Side-chain changes at the interface of a minibinder and a Tamlana response regulator

The target is a response regulator from Tamlana, possibly a single domain of it: MHKIAIIDDNLLFRKVTQKLLFKLSIKDSQILLFENGKTALSFISDNIETPKTLPSIILLDLNMPCVNGWEFLELIKKINQDNLYQPIIHIITSSIDDNDKQKAKQTNLVSNYLVKPINLGQLQNVLNFNSNNEKMVS

The starting design is an 85-residue minibinder: HPLSPGELRRKIRRDIEDDASLLVDLLEWLKELKEEAERSGSEKDWRKYRTVKRQIGERYNFTVRKYGRQAFEYIGRRIREAAAQ

The site on the target combines helical residues (Leu11, Leu12, Lys15, Val16, Lys19, Leu20, Lys23 and Leu120) with loop residues (Asn10, Pro117, Ile118 and Asn119). The binder meets it with its first two helices. Nothing here has been tested at the bench: all structures and effects on binding are computed. Each trial alters the best design so far, called the incumbent.

The first trial changes binder leucine 22 to valine, on the first helix, where the leucine rests against target Lys19. Swapping in valine is predicted to leave a far weaker binder, and no reliable bound arrangement emerges. Valine is shorter and branches close to the backbone, so it may both fall short of the target and suit the helix less well.

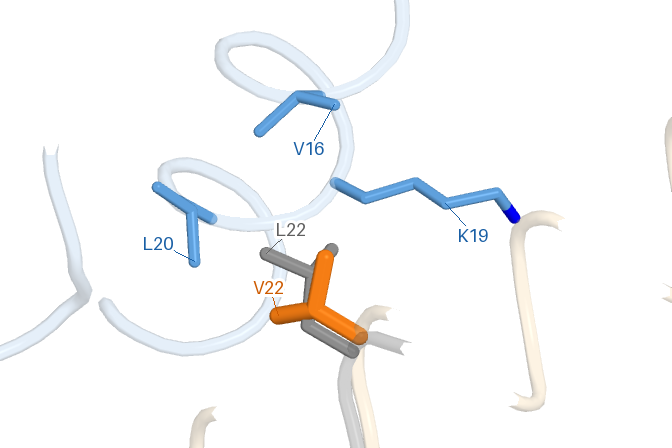
Leucine 22 to valine near target Val16, Lys19 and Leu20, with the old side chain gray, the new one orange and target residues blue. The close-ups each come from a single predicted structure, whose polar contacts are dashed; a bond that most other predictions lack is treated as absent in the text.

The second trial changes glutamine 55 to tyrosine, on the second helix, where the glutamine lies against target Leu12. With tyrosine introduced, predicted binding is essentially unchanged, and the incumbent stays. The ring reaches target Leu12, Phe13 and Val16, but binder Leu26 trades Leu12 and Val16 for Lys19, and binder Asp25 loses Lys19. The new packing appears to replace existing packing without adding to it.

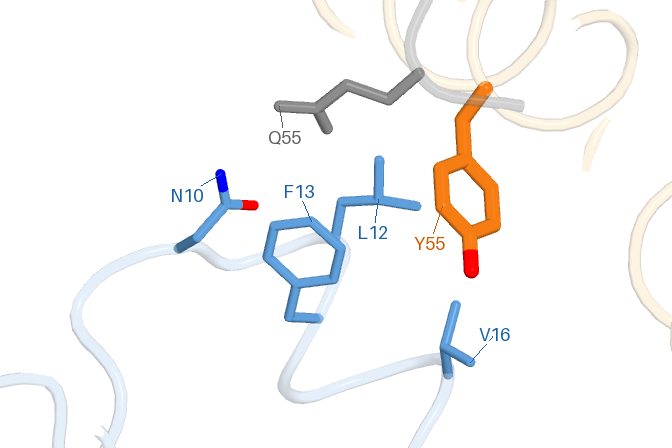
Glutamine 55 to tyrosine near target Asn10, Leu12, Phe13 and Val16.

The third trial changes leucine 22 to tyrosine, again at the contact with target Lys19. Relative to the incumbent, predicted binding deteriorates sharply, and the binder cannot be placed with confidence. A long, rigid ring with a polar tip may not fit the space that leucine occupies.

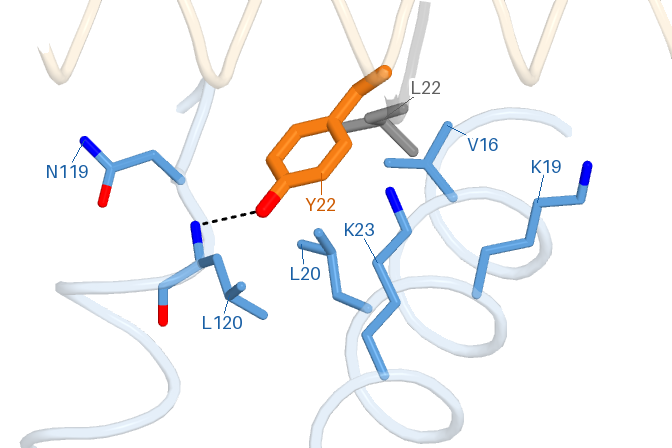
Leucine 22 to tyrosine near target Val16, Lys19, Leu20 and Lys23.

In the fourth trial, the same neighbor of target Lys19 changes from leucine 22 to lysine. This variant is predicted to bind far more loosely, with no dependable position on the target. A positive charge near Lys19 and Lys23 is plausibly unwelcome, although the uncharged replacements suggest that losing leucine's shape is costly in itself.

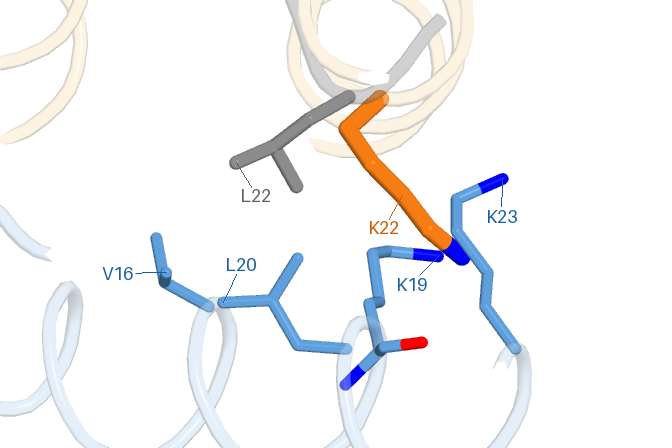
Leucine 22 to lysine, overlaid on the incumbent's pose, near target Val16, Lys19, Leu20 and Lys23.

The fifth trial makes three changes on the first helix: aspartate 15 to histidine, aspartate 18 to arginine and aspartate 19 to asparagine. Binder Asp15 has no consistent contact, while Asp18 grazes target Leu120 and Asp19 grazes Asn119. The swaps are expected to leave a much weaker binder, and its placement becomes uncertain. Losing so much negative charge near a lysine-bearing surface may matter, but no single change can be blamed.

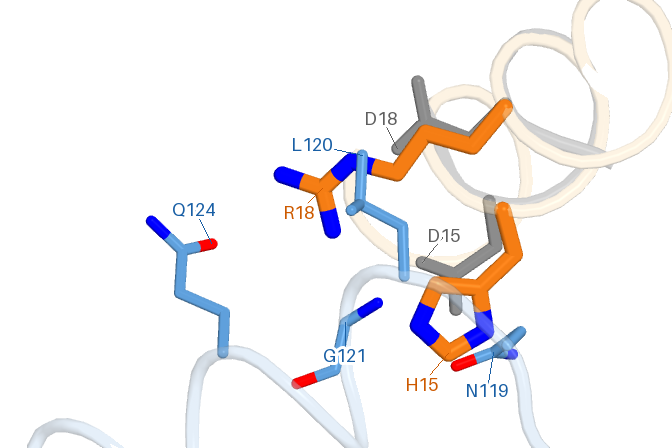
Aspartate 18 to arginine and aspartate 15 to histidine, overlaid on the incumbent's pose, near target Asn119 and Leu120.

The sixth trial combines leucine 22 to phenylalanine, phenylalanine 62 to tryptophan and tyrosine 67 to threonine. Leu22 contacts target Lys19; on the second helix, Phe62 covers target Pro117 and Tyr67 has no regular partner. When these are introduced, modelled binding is greatly weakened and no convincing complex forms. The earlier trials make position 22 a suspect, though the other changes may contribute.

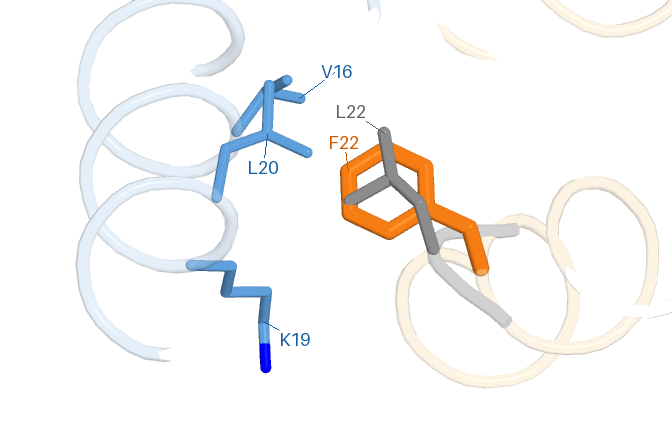
Leucine 22 to phenylalanine near target Val16, Lys19 and Leu20.

The seventh trial changes valine 52 to aspartate, at a second-helix position without a lasting target contact. Predicted binding falls steeply, and the binder finds no settled position. The contacts do not explain this, though a charge close to hydrophobic target Leu12 could be costly to shield from water.

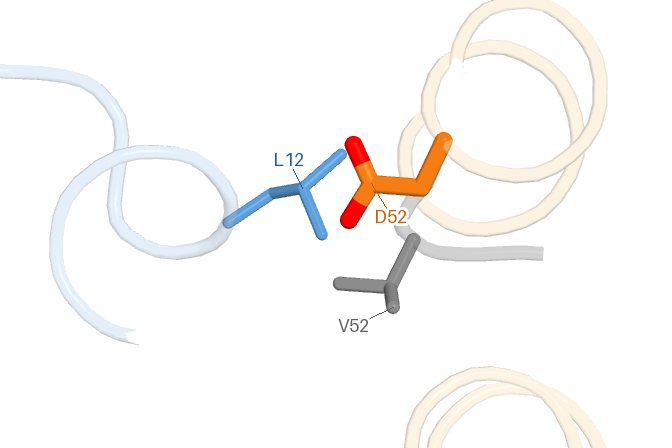
Valine 52 to aspartate near target Leu12.

The eighth trial changes glutamine 55 to glutamate, at the contact with target Leu12. The variant is predicted to bind more tightly and becomes the incumbent. Glu55 forms a hydrogen bond to target Asn10 in place of that packing. A carboxylate is a good acceptor for an asparagine amide, and this pairing seems more useful than the extra hydrophobic surface that tyrosine offered.

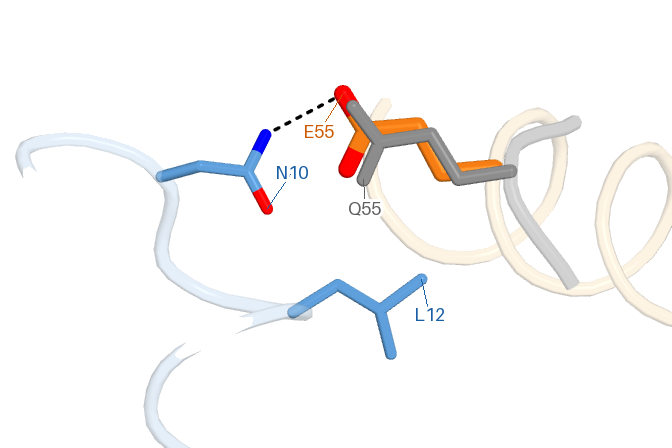
Glutamine 55 to glutamate near target Asn10 and Leu12.

The ninth trial changes aspartate 15 to glutamate; in the current incumbent, the aspartate just brushes target Asn119. The swap yields a stronger predicted binder and is carried forward. Glu15 also only brushes Asn119, and binder Arg59 loses its contact with target Val16, so the contacts do not account for the gain. Glutamate's greater preference for helices is one possible cause.

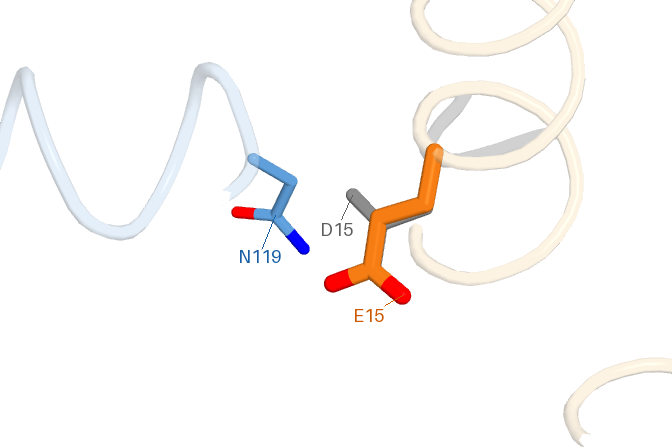
Aspartate 15 to glutamate near target Asn119.

The tenth trial combines glutamate 15 to glycine, aspartate 19 to glutamine and aspartate 25 to asparagine, all on the first helix. The first two residues skim target Asn119, and Asp25 lies against target Lys19. With these introduced, computed binding is severely weakened, and no trustworthy arrangement remains. Three negative charges disappear and glycine tends to loosen helices, but these effects cannot be separated.

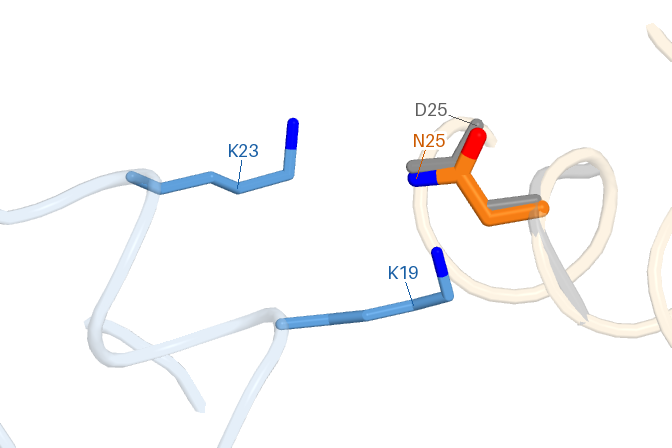
Aspartate 25 to asparagine, overlaid on the incumbent's pose, near target Lys19 and Lys23.

The eleventh trial combines aspartate 19 to glutamate, aspartate 25 to glutamate and phenylalanine 62 to tyrosine. The old residues meet target Asn119 (faintly), Lys19 and Pro117, respectively. Predicted binding improves, and all three changes enter the incumbent. Glu25 keeps its packing and adds salt bridges to target Lys19 and Lys23, while Tyr62 still covers Pro117. Glu19 has no persistent contact, and binder Leu22 loses a contact with target Leu20. The longer acid's reach to the lysines is an attractive explanation, but the credit belongs to the set.

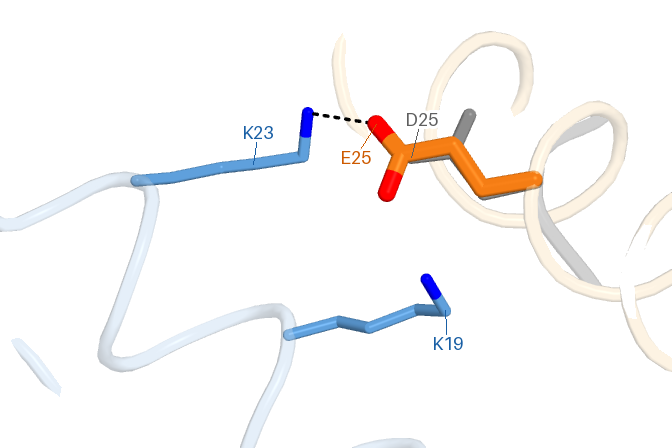
Aspartate 25 to glutamate near target Lys19 and Lys23.

The twelfth trial combines glutamate 25 to aspartate, tryptophan 29 to phenylalanine and threonine 51 to serine. Glu25 bridges the two lysines, Trp29 on the first helix spans target Leu11, Leu12 and Lys15, and Thr51 on the second has no stable contact. The variant is predicted to be looser than the incumbent. Asp25 still touches Lys19 but lacks the salt bridges, and Phe29 keeps Leu11 and Lys15 but misses Leu12. Ser51 remains unengaged, and binder Leu22 gains target Val16. Either shortened interface side chain could explain the decline.

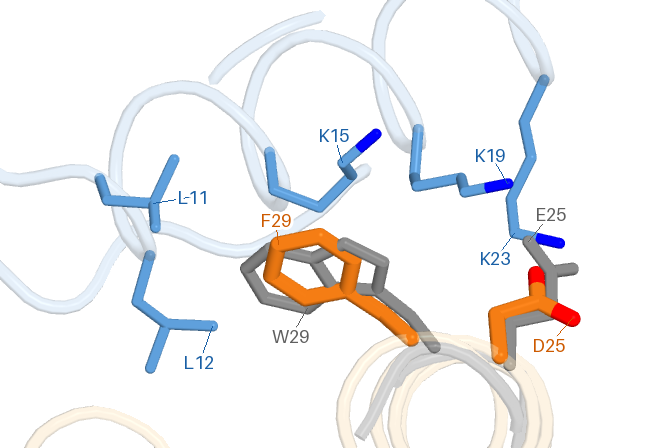
Tryptophan 29 to phenylalanine and glutamate 25 to aspartate near target Leu11, Leu12, Lys15, Lys19 and Lys23.

The thirteenth trial changes isoleucine 56 to leucine, where the second helix now presses against target Leu12. The swap leaves a binder predicted to be about equally good, and isoleucine stays. Leu56 meets Leu12 only lightly, suggesting that this position tolerates some reshaping at the same size and hydrophobicity.

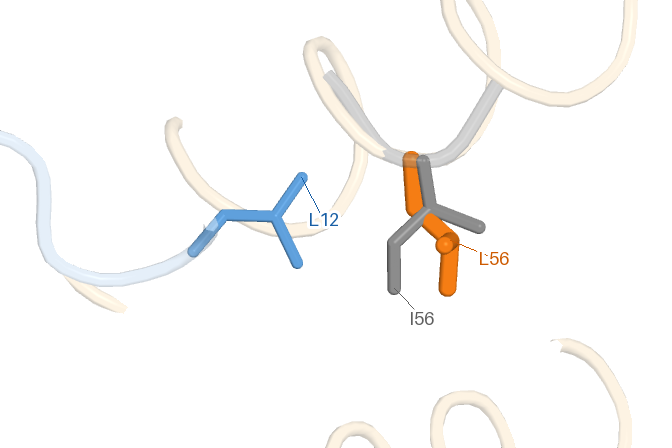
Isoleucine 56 to leucine near target Leu12.

The fourteenth trial changes glutamate 25 to lysine, at the salt bridges with target Lys19 and Lys23. When lysine is introduced, predicted binding is drastically weakened and the binder has no credible placement. Attraction presumably turns into repulsion. Since this change is made alone, it is the clearest evidence that charge matters here.

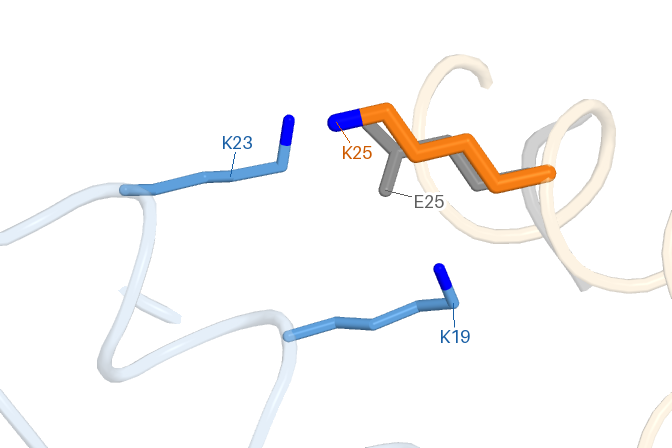
Glutamate 25 to lysine, overlaid on the incumbent's pose, near target Lys19 and Lys23.

The fifteenth trial alters the second helix with glutamate 55 to valine, isoleucine 56 to phenylalanine and lysine 66 to serine. Glu55 hydrogen-bonds to target Asn10, Ile56 contacts Leu12, and Lys66 grazes Asn119. Modelled binding deteriorates greatly, leaving the complex ill defined. Valine cannot make the hydrogen bond and phenylalanine may crowd Leu12, but the share of each change is unknown.

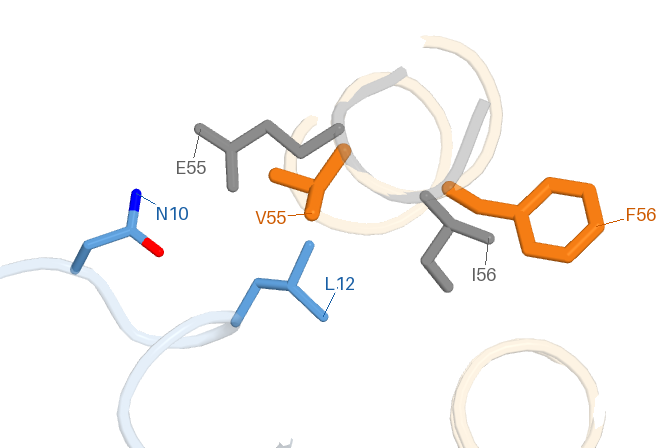
Glutamate 55 to valine and isoleucine 56 to phenylalanine, overlaid on the incumbent's pose, near target Asn10 and Leu12.

The sixteenth trial changes lysine 66 to tyrosine, at the marginal contact with target Asn119. The prediction is for looser binding than the incumbent's. Tyr66 finds no steady partner on the target. So faint a lost contact explains little, though a flexible, charged side chain may suit this edge better than a ring.

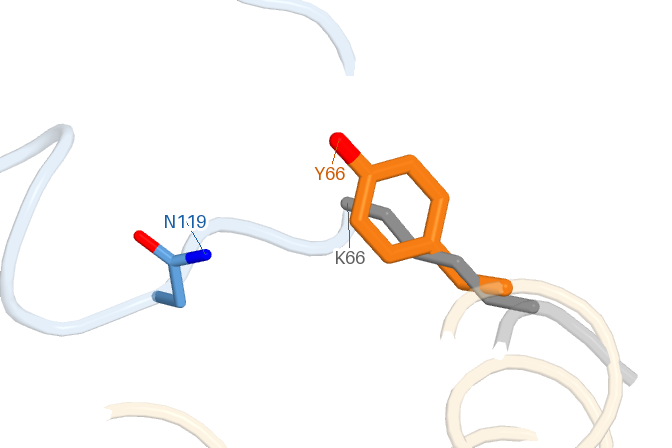
Lysine 66 to tyrosine near target Asn119.

The seventeenth trial combines glutamate 25 to asparagine, leucine 26 to isoleucine and valine 52 to alanine. Glu25 pairs with the lysines, its neighbor Leu26 contacts target Leu12, Val16 and Lys19, and Val52 now skims Leu11. These swaps give a far weaker predicted binder that cannot be reliably positioned. Asparagine cannot form salt bridges, and the other changes may disturb hydrophobic packing; any of them could contribute.

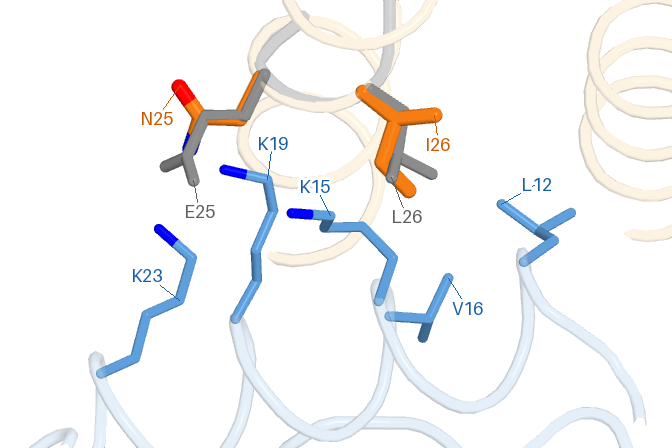
Leucine 26 to isoleucine and glutamate 25 to asparagine, overlaid on the incumbent's pose, near target Leu12, Val16, Lys19 and Lys23.

The eighteenth trial combines glutamate 15 to aspartate, aspartate 18 to asparagine and tyrosine 67 to alanine. Glu15 and Tyr67 lightly touch target Asn119, and Asp18 lies against Leu120. With these introduced, predicted binding is much weakened. Asn18 still meets Leu120, while Asp15 and Ala67 have no consistent contact. These small differences hardly explain so large a drop; undoing the earlier gain at position 15, removing a charge and deleting a large side chain may all play a part.

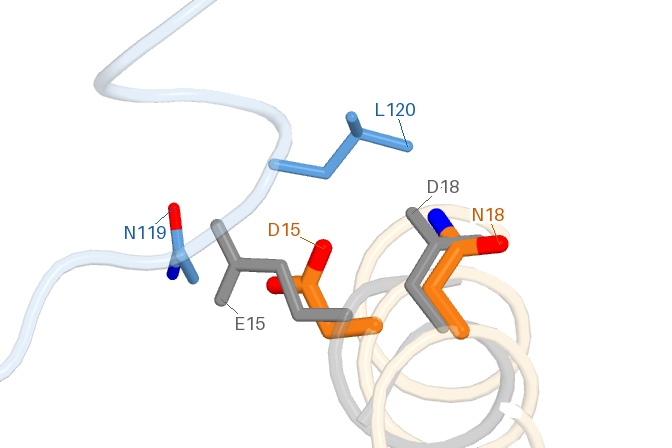
Aspartate 18 to asparagine and glutamate 15 to aspartate near target Asn119 and Leu120.

The best design overall comes from the eleventh trial and carries Glu15, Glu19, Glu25, Glu55 and Tyr62. It is predicted to bind far better than the starting design, with a confidently modelled interface.

Its sequence is: HPLSPGELRRKIRREIEDEASLLVELLEWLKELKEEAERSGSEKDWRKYRTVKREIGERYNYTVRKYGRQAFEYIGRRIREAAAQ

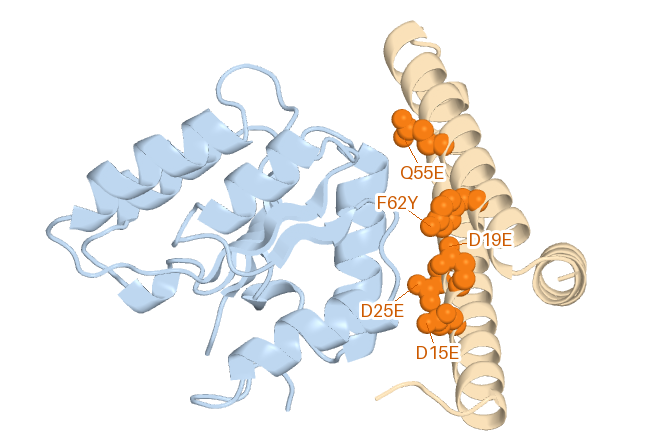
The final complex, with the target pale blue, the binder pale orange and side chains that differ from the start as orange spheres.

Against this target, the predictions favor hydrophobic packing flanked by well-placed acids. Binder Leu22, Leu26, Trp29 and Ile56 together cover target Leu11, Leu12, Val16 and the stems of Lys15 and Lys19. Position 22 favors leucine over every alternative tried, while position 56 also accepts leucine. Glutamate is favored at 25, facing target Lys19 and Lys23, at 55, facing Asn10, and, for less evident reasons, at 15. An aromatic ring at 62 covers target Pro117. Binder Ser21 hydrogen-bonds to Lys23 and Arg59 to the backbone of Ile118, and Lys48 rests on Leu11, although none of these three is varied.

The predictions argue against replacing Leu22, putting positive charge opposite the target's lysines, or placing aspartate at 52 or tyrosine at 66. Less directly, since those changes come in groups, they also argue against stripping acids from the first helix.